Notes on building a helical minibinder against a phage tail protein

The residue that stands out at this site is a tryptophan in a loop, sitting close to a strand that carries a glutamate and a second tryptophan. The target is a phage tail protein from Novosphingobium, and the binder is a 66-residue helical minibinder that covers this patch with two helices.

Target sequence: MAFAGASGKAIYVSQNSPLPVTSNACPAIPLSGTTSANLIAGPYTPIIGRSAILTLSGDWSGMVQLSRSTDGGGTRQPITLGGAPWALFSTNCCESVWDESDAAARLYLEITLTSGTLTYRLSQ
Starting binder: SSERRERLIKAAETFLEGVEENGKDPEAREQHLRDADRIMQMARSDKEALERVRPLIERARRVLLQ

Co-folded model of the target and the binder:
């Protein structure tokens, strides 16, 4: 039984097949876009217990950092793994970057471009 | 990808090194144990990464639980 997400996530309608029961129902709305300027994209609301996948594509130079806030976006921290840099990219990728366990967390892509046009997608 | 695998292995190596240097600090111990679990979780979808990472994490856990 799927439960419709808050805020009119119409994507529920595209799931024409009801409905093996899933925990917590709605797919996360992807965080996606194209930019040729510096940008902090987000917030992304993760589904707990699913891997978030980051896809970067395009012809660009710069850096993309996945960051995380648990205070509604007032502060953000870079995502590291065991103290080491982890979700920091200077090239295109398609990979699982994070499994969130805190319902208060929101994720952001912090994009700094020296040239070019980046296409990005964070999804689950 | 092989790039992600190498980053996982380096993260596990860096983590173990930090634990061996400072892992007996009781204020940091619980965070280190969560970090160990996180590294295993992030490696779980890549069998080769997991095989490389597991012994490093097991060694780190032994230091933390002494």
């Amino acid at each position: 039984m799927a439960f419709a997400g808050a805020s009119g996530k119409a994507i529920y309608v595209s799931q024409n097949s009801p409905l093996p029961v899933t925990s917590n129902a709605c797919p996360a709305i992807p965080l996606s876009g194209t930019t040729s300027a510096n940008l902090i994209a987000g917030p992304y609301t993760p589904i707990i217990g699913r891997s978030a996948i980051l896809t970067l594509s395009g012809d660009w130079s710069g850096m993309v950092q996945l960051s995380r806030s648990t205070d509604g976006g007032g502060t953000r921290q870079p995502i590291t793994l065991g103290g080491a840099p982890w979700a920091l990219f200077s090239t295109n990728c398609c990979e699982s970057v994070w499994d969130e366990s805190d319902a208060a967390a929101r994720l952001y892509l912090e994009i700094t471009l020296t040239s070019g046009t980046l296409t990005y997608r964070l999804s689950q | 990808s092989s790039e992600r695998r190498e980053r996982l292995i380096k993260a596990a190596e860096t983590f173990l090194e930090g634990v061996e240097e400072n892992g007996k600090d009781p204020e940091a111990r619980e965070q280190h144990l969560r970090d160990a679990d996180r590294i295993m979780q992030m490696a779980r979808s890549d069998k080769e990464a997991l095989e490389r990472v597991r012994p490093l994490i097991e060694r780190a856990r032994r230091v933390l639980l002494q």

That first tryptophan is Trp86. Around it lie Leu81, Gly82, Gly83 and Ala84 in loops, Glu95 to Trp98 in strands, and Asp99 just after. In the numbering here, anything above 66 belongs to the target. In the starting model, helix 1 of the binder put Arg4, Arg7 and Leu8 around Trp86, with Ala11, Thr14 and Phe15 running along the Leu81 to Ala84 loop. Helix 2 placed Arg38, Ile39 and Met42 on Leu81, with Arg38 and Met42 also reaching Trp98, while Gln41 and Arg44 engaged Asp99.

Nobody has measured binding for any of these designs: the structures are models, and the outcomes below are computed predictions too. Each variant was compared with the current lead, meaning the best design up to that point.

1. The first variant was R4Y, near the start of helix 1. Arg4 packed against Trp86, Glu95 and Ser96 and hydrogen-bonded to the backbone of Ser96. Predicted binding change for R4Y: a large decrease. The starting design stayed the current lead. The model gave no reliable placement for Tyr4, so its contacts can't be read. A likely reason is the loss of a positive charge next to the acidic Glu95.

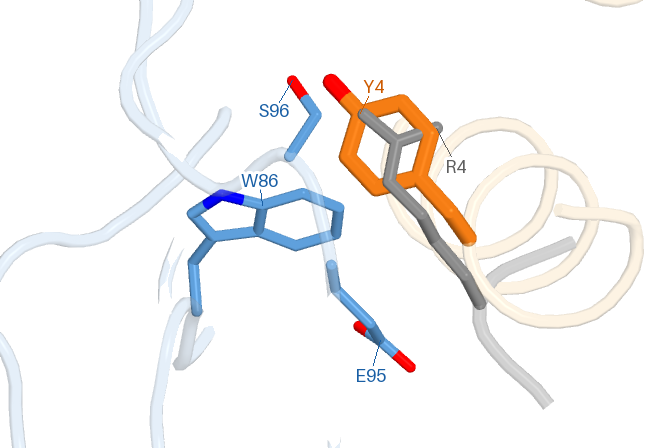
R4Y, with the old side chain in gray, the new one in orange and the target's Trp86, Glu95 and Ser96 in blue. The close-ups each come from a single predicted structure, whose polar contacts are dashed; a bond that most other predictions lack is treated as absent in the text.

2. Let's talk about R7E/L8M. Arg7 formed a salt bridge with Glu95, hydrogen-bonded to the backbone of Trp86 and packed on Trp86 and Phe89. Its neighbour Leu8 lay on Trp86. The pair was predicted to hurt binding to the target badly, so neither mutation was kept. No dependable pose came back. Glu7 would have put a negative charge where a positive one had faced Glu95, which probably mattered, though the share due to L8M is unknown.

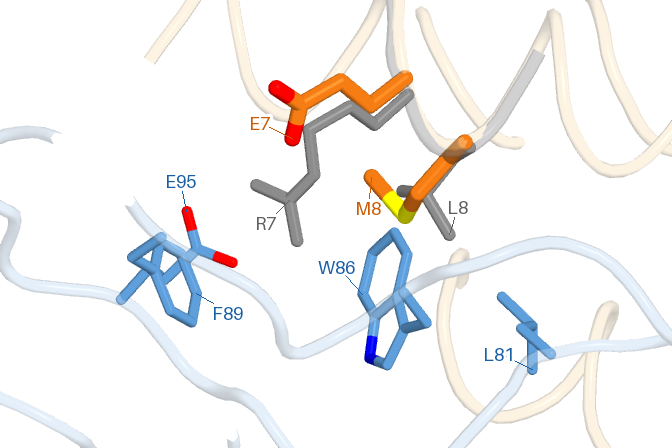
R7E and L8M laid onto the earlier design's pose, with the target's Leu81, Trp86, Phe89 and Glu95.

3. Variant F15M/I39L changed one residue on each helix. Phe15 packed on Gly82, and Ile39 packed on Leu81. Predicted target affinity versus the current lead: lower. The lead was unchanged. Met15 still sat on Gly82 and added a hydrogen bond between its own backbone and that of Gly82, while Leu39 kept its contact with Leu81. Nothing in those contacts accounts for the drop.

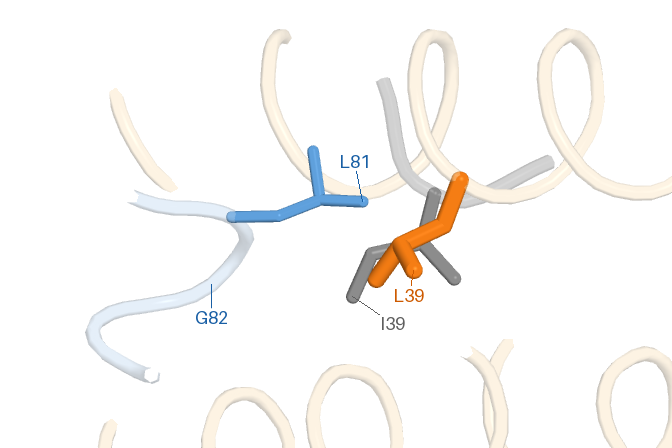
I39L, with the target's Leu81 and Gly82.

4. R38M was tried alone on helix 2. Arg38 packed on Leu81 and Trp98, and its side chain hydrogen-bonded to the backbone of Asp99. Predicted binding change for R38M: none to speak of. The current lead kept its arginine. Met38 held on to Leu81 and Trp98 but gave up the hydrogen bond. It may be that a flexible, greasy side chain on those two residues made up for the lost polar contact.

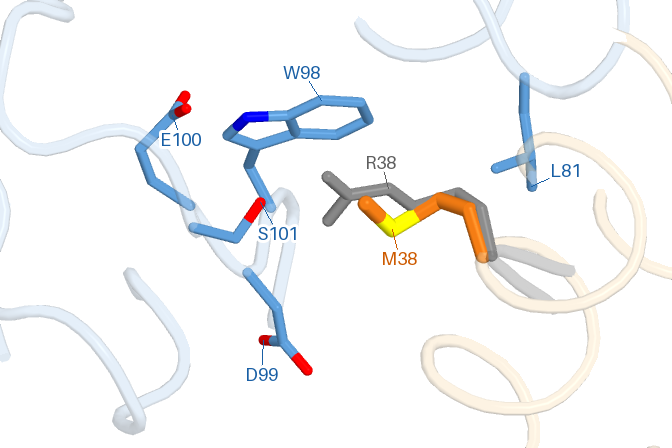
R38M, with the target's Leu81, Trp98, Asp99, Glu100 and Ser101.

5. Let's talk about A11W. Ala11 sat mid-helix 1, its small side chain resting on Leu81. The mutation was predicted to hurt binding to the target, and by a wide margin, so Ala11 stayed. The model could not settle on a pose. Size is the likely problem: tryptophan is far bulkier than the alanine it replaced.

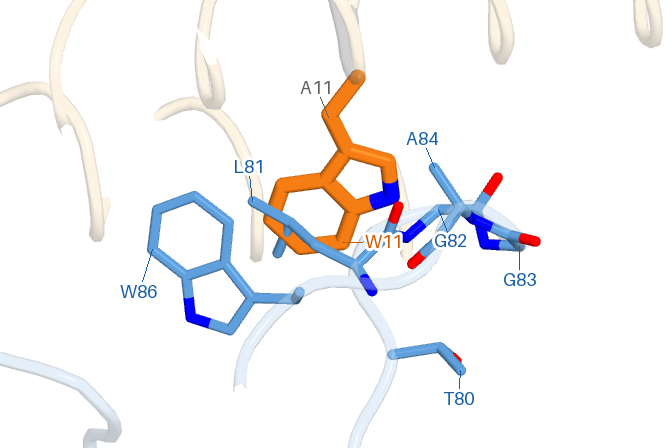
A11W laid onto the earlier design's pose, with target residues Thr80 to Ala84 and Trp86.

6. Variant R7M/A11D returned to two helix 1 positions. Arg7 had its salt bridge with Glu95, its hydrogen bond to the backbone of Trp86 and its packing on Trp86 and Phe89; Ala11 had Leu81. Predicted target affinity versus the current lead: much lower. Both mutations were dropped. Again there was no trustworthy pose to inspect. Methionine can't form a salt bridge with Glu95, and that probably contributed, but the two changes can't be separated.

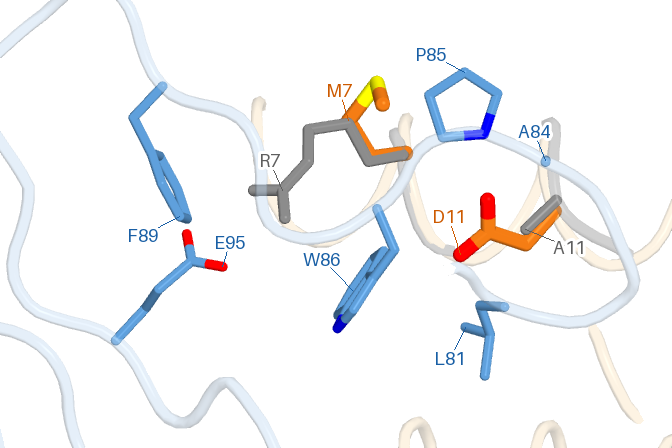
R7M and A11D laid onto the earlier design's pose, with the target's Leu81, Ala84, Pro85, Trp86, Phe89 and Glu95.

7. T14L went in alone, further along helix 1. Thr14 packed on Ala84. Predicted binding change for T14L: about none. The lead kept its threonine. Leu14 made only marginal contact with Ala84, so the extra greasy surface apparently found little to cover.

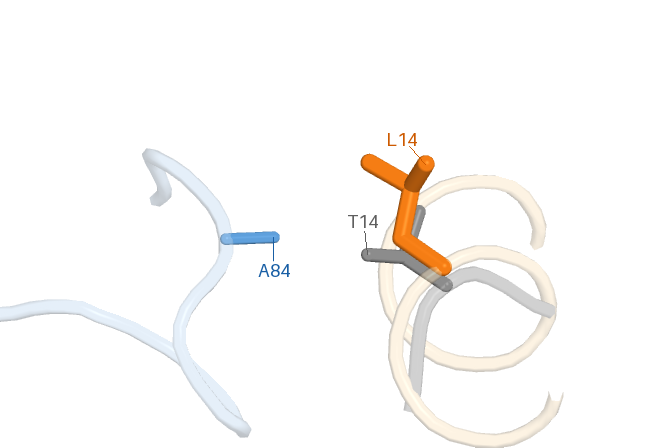
T14L, with the target's Ala84.

8. Let's talk about R4Q/Q41M. Arg4 packed on Trp86, Glu95 and Ser96 with a hydrogen bond to the Ser96 backbone, and Gln41 hydrogen-bonded to Asp99 from helix 2. Together the mutations were predicted to hurt binding to the target severely, and neither was carried forward. The new side chains had no confident placement. Both changes removed polar or charged groups facing acidic residues, which is a plausible cause, but the variant can't say which one mattered more.

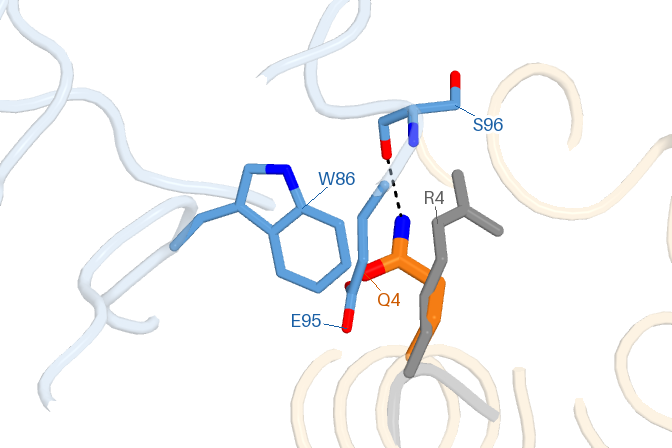
R4Q, with the target's Trp86, Glu95 and Ser96.

9. Variant R7Y/M42W put an aromatic residue on each helix. Arg7 had the Glu95 salt bridge and its Trp86 and Phe89 contacts, while Met42 packed on Leu81, Trp86, Val97 and Trp98. Predicted target affinity versus the current lead: far lower. The lead stood. Tyr7 kept only Trp86, and Trp42 lost Leu81. The whole pose shifted: Arg4 let go of Trp86, Glu95 and the Ser96 backbone, while Ala11 moved onto Trp86 and Asp35 onto Leu81. Losing the charge pairing with Glu95 likely hurt.

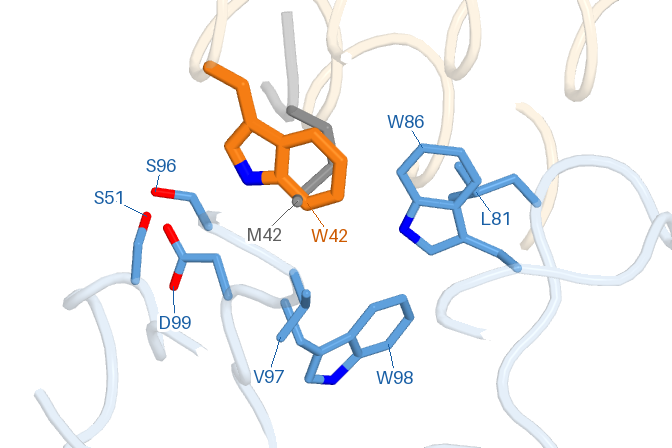
M42W, with the target's Ser51, Leu81, Trp86 and Ser96 to Asp99.

10. F15M was tested by itself. Phe15 packed on Gly82. Predicted binding change for F15M: an increase. It became the current lead, so Met15 was carried forward. Met15 stayed on Gly82 and gained a backbone-to-backbone hydrogen bond with it; Thr14 picked up Gly83, and Arg7 lost Phe89. That extra hydrogen bond may explain the gain. Since the same mutation lost ground beside I39L, Leu39 looks like the costly half of that earlier pair.

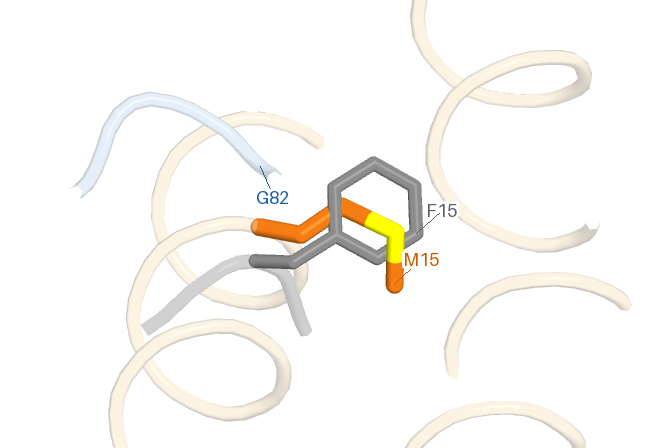
F15M, with the target's Gly82.

11. Let's talk about R38K/M42Y, made on the Met15 lead. Arg38 packed on Leu81 and Trp98 and hydrogen-bonded to the backbone of Asp99; Met42 packed on Leu81, Trp86, Val97 and Trp98. The pair was predicted to help binding to the target, and both mutations joined the current lead. Lys38 reproduced the arginine's contacts. Tyr42 exchanged Val97 for Asp99 and hydrogen-bonded to the Asp99 backbone. Arg7 regained Phe89, while Arg44 lost its salt bridge with Asp99. Tyrosine's mix of aromatic ring and polar hydroxyl probably suited this spot, though the two mutations weren't separated.

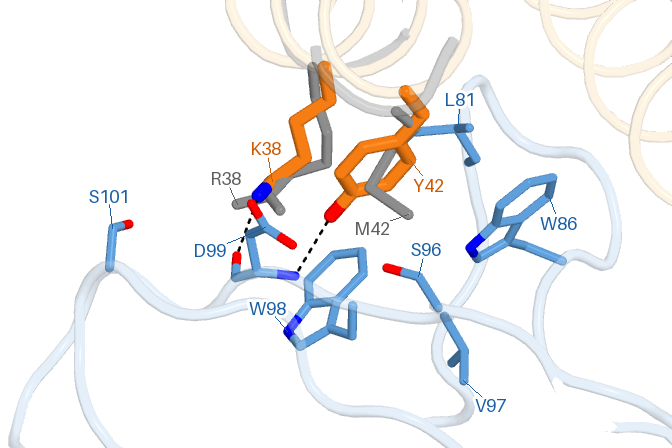
M42Y and R38K, with the target's Leu81, Trp86, Ser96 to Asp99 and Ser101.

12. Variant K38Y/Y42M moved the tyrosine from 42 to 38. Lys38 had Leu81, Trp98 and the Asp99 backbone; Tyr42 had Leu81, Trp86, Trp98 and Asp99, plus its hydrogen bond to the Asp99 backbone. Predicted target affinity versus the current lead: far lower. Lys38 and Tyr42 stayed. Tyr38 held the old contacts and added packing on Asp99, but Met42 lost Trp98 and the hydrogen bond. Methionine has no hydroxyl to replace that bond, which may be part of the cost.

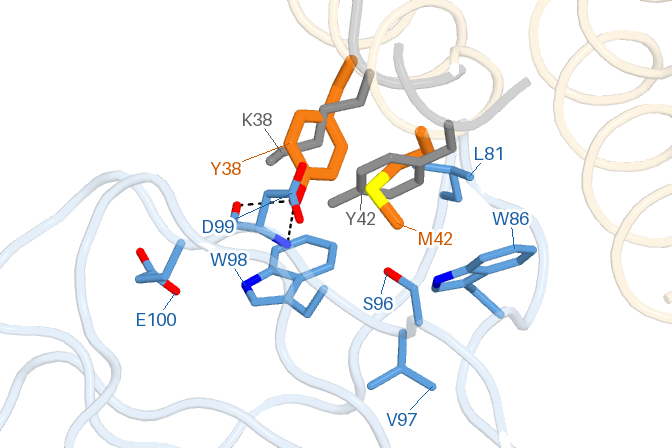
Y42M and K38Y, with the target's Leu81, Trp86 and Ser96 to Glu100.

13. L8D/I39Y altered one greasy residue on each helix. Leu8 packed on Trp86, and Ile39 packed on Leu81. Predicted binding change for L8D/I39Y: a large decrease. The lead was untouched. No usable pose emerged. A charged aspartate was probably a poor partner for the tryptophan, but the contribution of Tyr39 stays open.

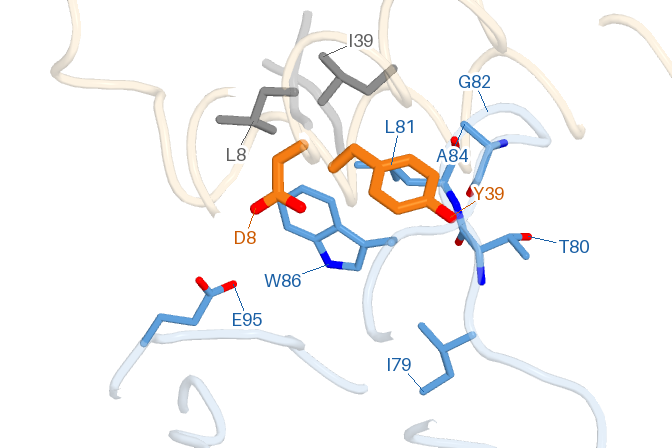
L8D and I39Y laid onto the earlier design's pose, with target residues Ile79 to Gly82, Ala84, Trp86 and Glu95.

14. Let's talk about T14E/Y42E. Thr14 packed on Gly83 and Ala84, and Tyr42 covered Leu81, Trp86, Trp98 and Asp99 with a hydrogen bond to the Asp99 backbone. The double mutation was predicted to hurt binding to the target heavily, and it was discarded. Glu14 only grazed the glycine loop. Glu42 kept Leu81, Trp98 and the hydrogen bond but lost Trp86. Elsewhere Arg4 lost a salt bridge with Glu95, Met15 lost Gly82, and Gln41 gained Asp99. Extra negative charge near an acidic patch is the likely trouble.

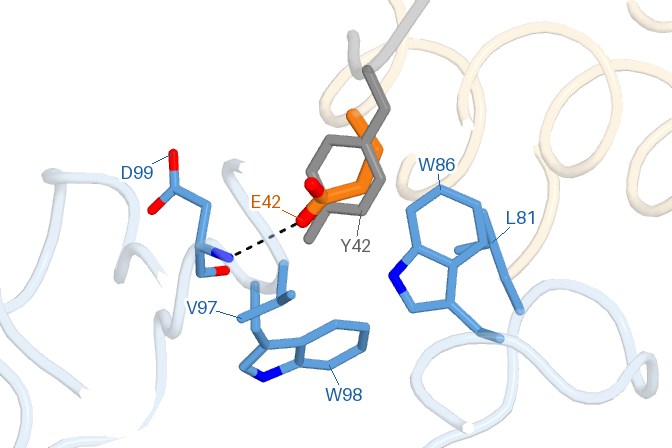
Y42E, with the target's Leu81, Trp86 and Val97 to Asp99.

15. Variant A11V/D35L worked around the Leu81 and Gly82 loop. Ala11 packed on Leu81, and Asp35, on helix 2, packed on Gly82. Predicted target affinity versus the current lead: much lower. Both original residues were kept. The pose was too uncertain to read. Even valine's modest extra bulk at 11 may have been too much, but D35L could equally share the blame.

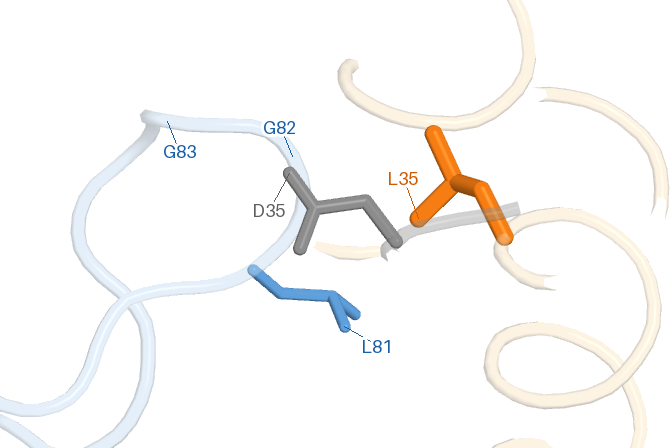
D35L, with the target's Leu81, Gly82 and Gly83.

16. R4K/I39T kept a positive charge at 4 and trimmed 39. In the current lead, Arg4 packed on Trp86 and Glu95, made a salt bridge with Glu95 and hydrogen-bonded to the Ser96 backbone; Ile39 packed on Leu81. Predicted binding change for R4K/I39T: a decrease. Neither was adopted. Lys4 still packed on Trp86 and Glu95 but lost the salt bridge and hydrogen bond, and Thr39 hardly met Leu81. Tyr42 dropped its packing on Trp98 and Asp99, though it gained a hydrogen bond to Asp99, and Asp35 picked up Leu81. The smaller, more polar threonine probably gave Leu81 less to pack against.

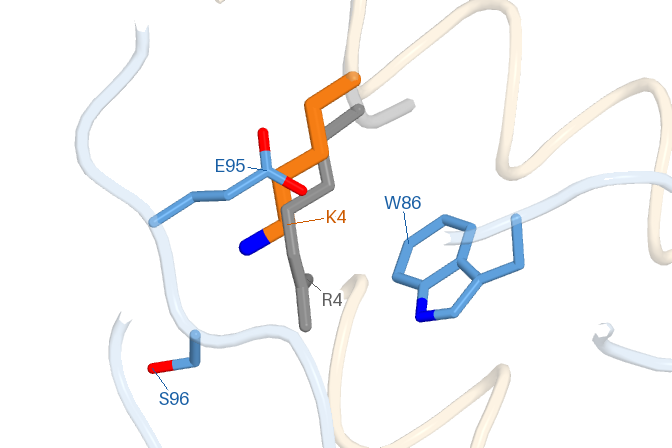
R4K, with the target's Trp86, Glu95 and Ser96.

17. Let's talk about R7Q/Y42W. Arg7 had its salt bridge with Glu95, its hydrogen bond to the Trp86 backbone and its packing on Trp86 and Phe89; Tyr42 had Leu81, Trp86, Trp98 and Asp99. The pair was predicted to hurt binding to the target by a large margin, so the lead held. Gln7 kept Trp86 and hydrogen-bonded to the backbones of Ala87 and Leu88. Trp42 reached Ser96 and Val97 but lost Leu81 and the hydrogen bond to Asp99. Glu3 gained Phe89 and Ser90, while Met15 lost Gly82 and Lys38 lost Trp98. Uncharged glutamine couldn't replace the salt bridge, a likely part of the loss.

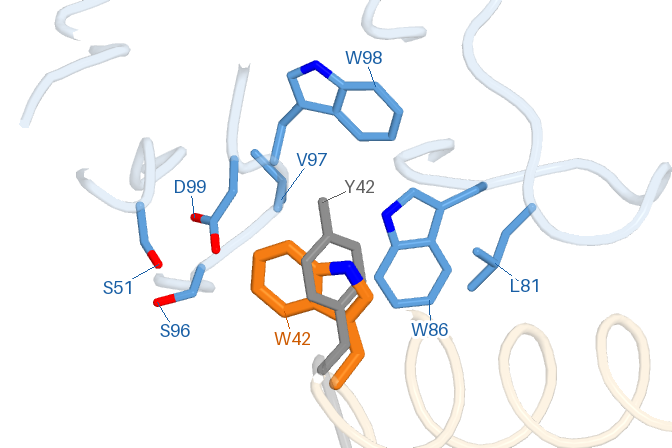
Y42W, with the target's Ser51, Leu81, Trp86 and Ser96 to Asp99.

18. Variant K10I/A11K changed two neighbours on helix 1. Lys10 only skimmed Ala84, whereas Ala11 packed on Leu81. Predicted target affinity versus the current lead: far lower. Both were rejected. No reliable contacts were modelled. A long, charged lysine in place of a small alanine beside Leu81 is the likelier culprit, though K10I wasn't tested alone.

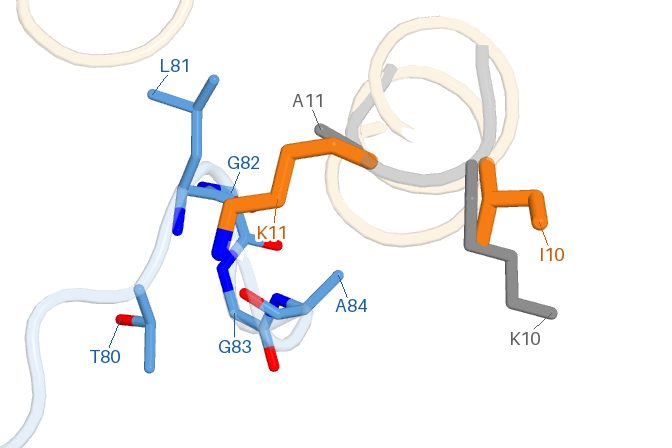
A11K and K10I laid onto the earlier design's pose, with target residues Thr80 to Ala84.

19. A11M/D35N touched both helices near the loop. Ala11 packed on Leu81, and Asp35 packed on Gly82. Predicted binding change for A11M/D35N: a large decrease. The lead remained as it was. The pose was again unresolved. Methionine is greasy but much longer than alanine, so size may again have been the issue, with D35N's part unknown.

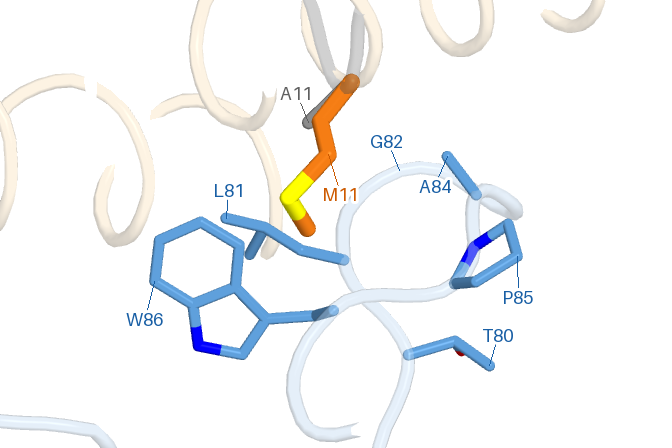
A11M laid onto the earlier design's pose, with the target's Thr80 to Gly82 and Ala84 to Trp86.

The overall best was therefore the starting design with F15M, R38K and M42Y, predicted to bind far better than the start.

Final design: SSERRERLIKAAETMLEGVEENGKDPEAREQHLRDADKIMQYARSDKEALERVRPLIERARRVLLQ

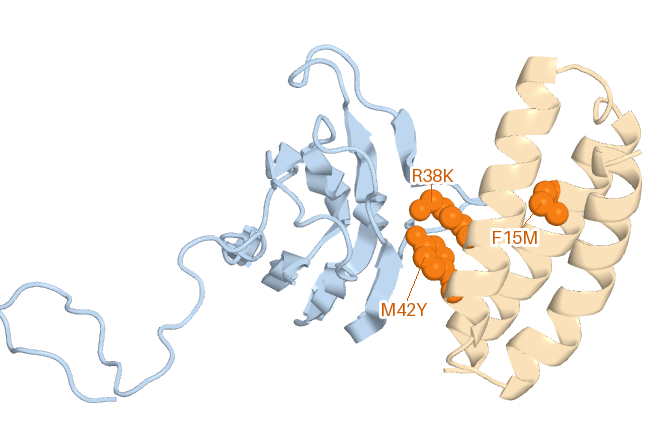
The whole final complex, with the target in pale blue, the binder in pale orange and the side chains that differ from the start as orange spheres.

So what does this target want from a binder? The predictions favor arginine at 4 and 7, where positive charge meets Glu95 and the side chains also lie on Trp86. R4Y failed alone; Arg7 was only ever changed in pairs, but all of them fell far behind. Leucine at 8 looks like a sensible greasy partner for Trp86, though it too was tested only in pairs.

Position 11 appears to need something small against Leu81. Tryptophan failed there alone, and every other replacement sat in a badly losing pair. Methionine at 15 is favored over phenylalanine beside Gly82. Position 14 tolerated leucine without gaining from it.

On helix 2, isoleucine at 39 is the safe choice for Leu81, with leucine the best-supported warning. Position 38 accepted methionine about as well as arginine, and lysine there came in with the gain from tyrosine at 42. That tyrosine, touching both tryptophans and the Asp99 backbone, is the predicted favorite, but its credit is shared with Lys38. Gln41 and Asp35 are best left alone until they are tested singly.

Above all, the predictions advise against adding negative charge near Glu95 and Asp99, and against bulk at position 11.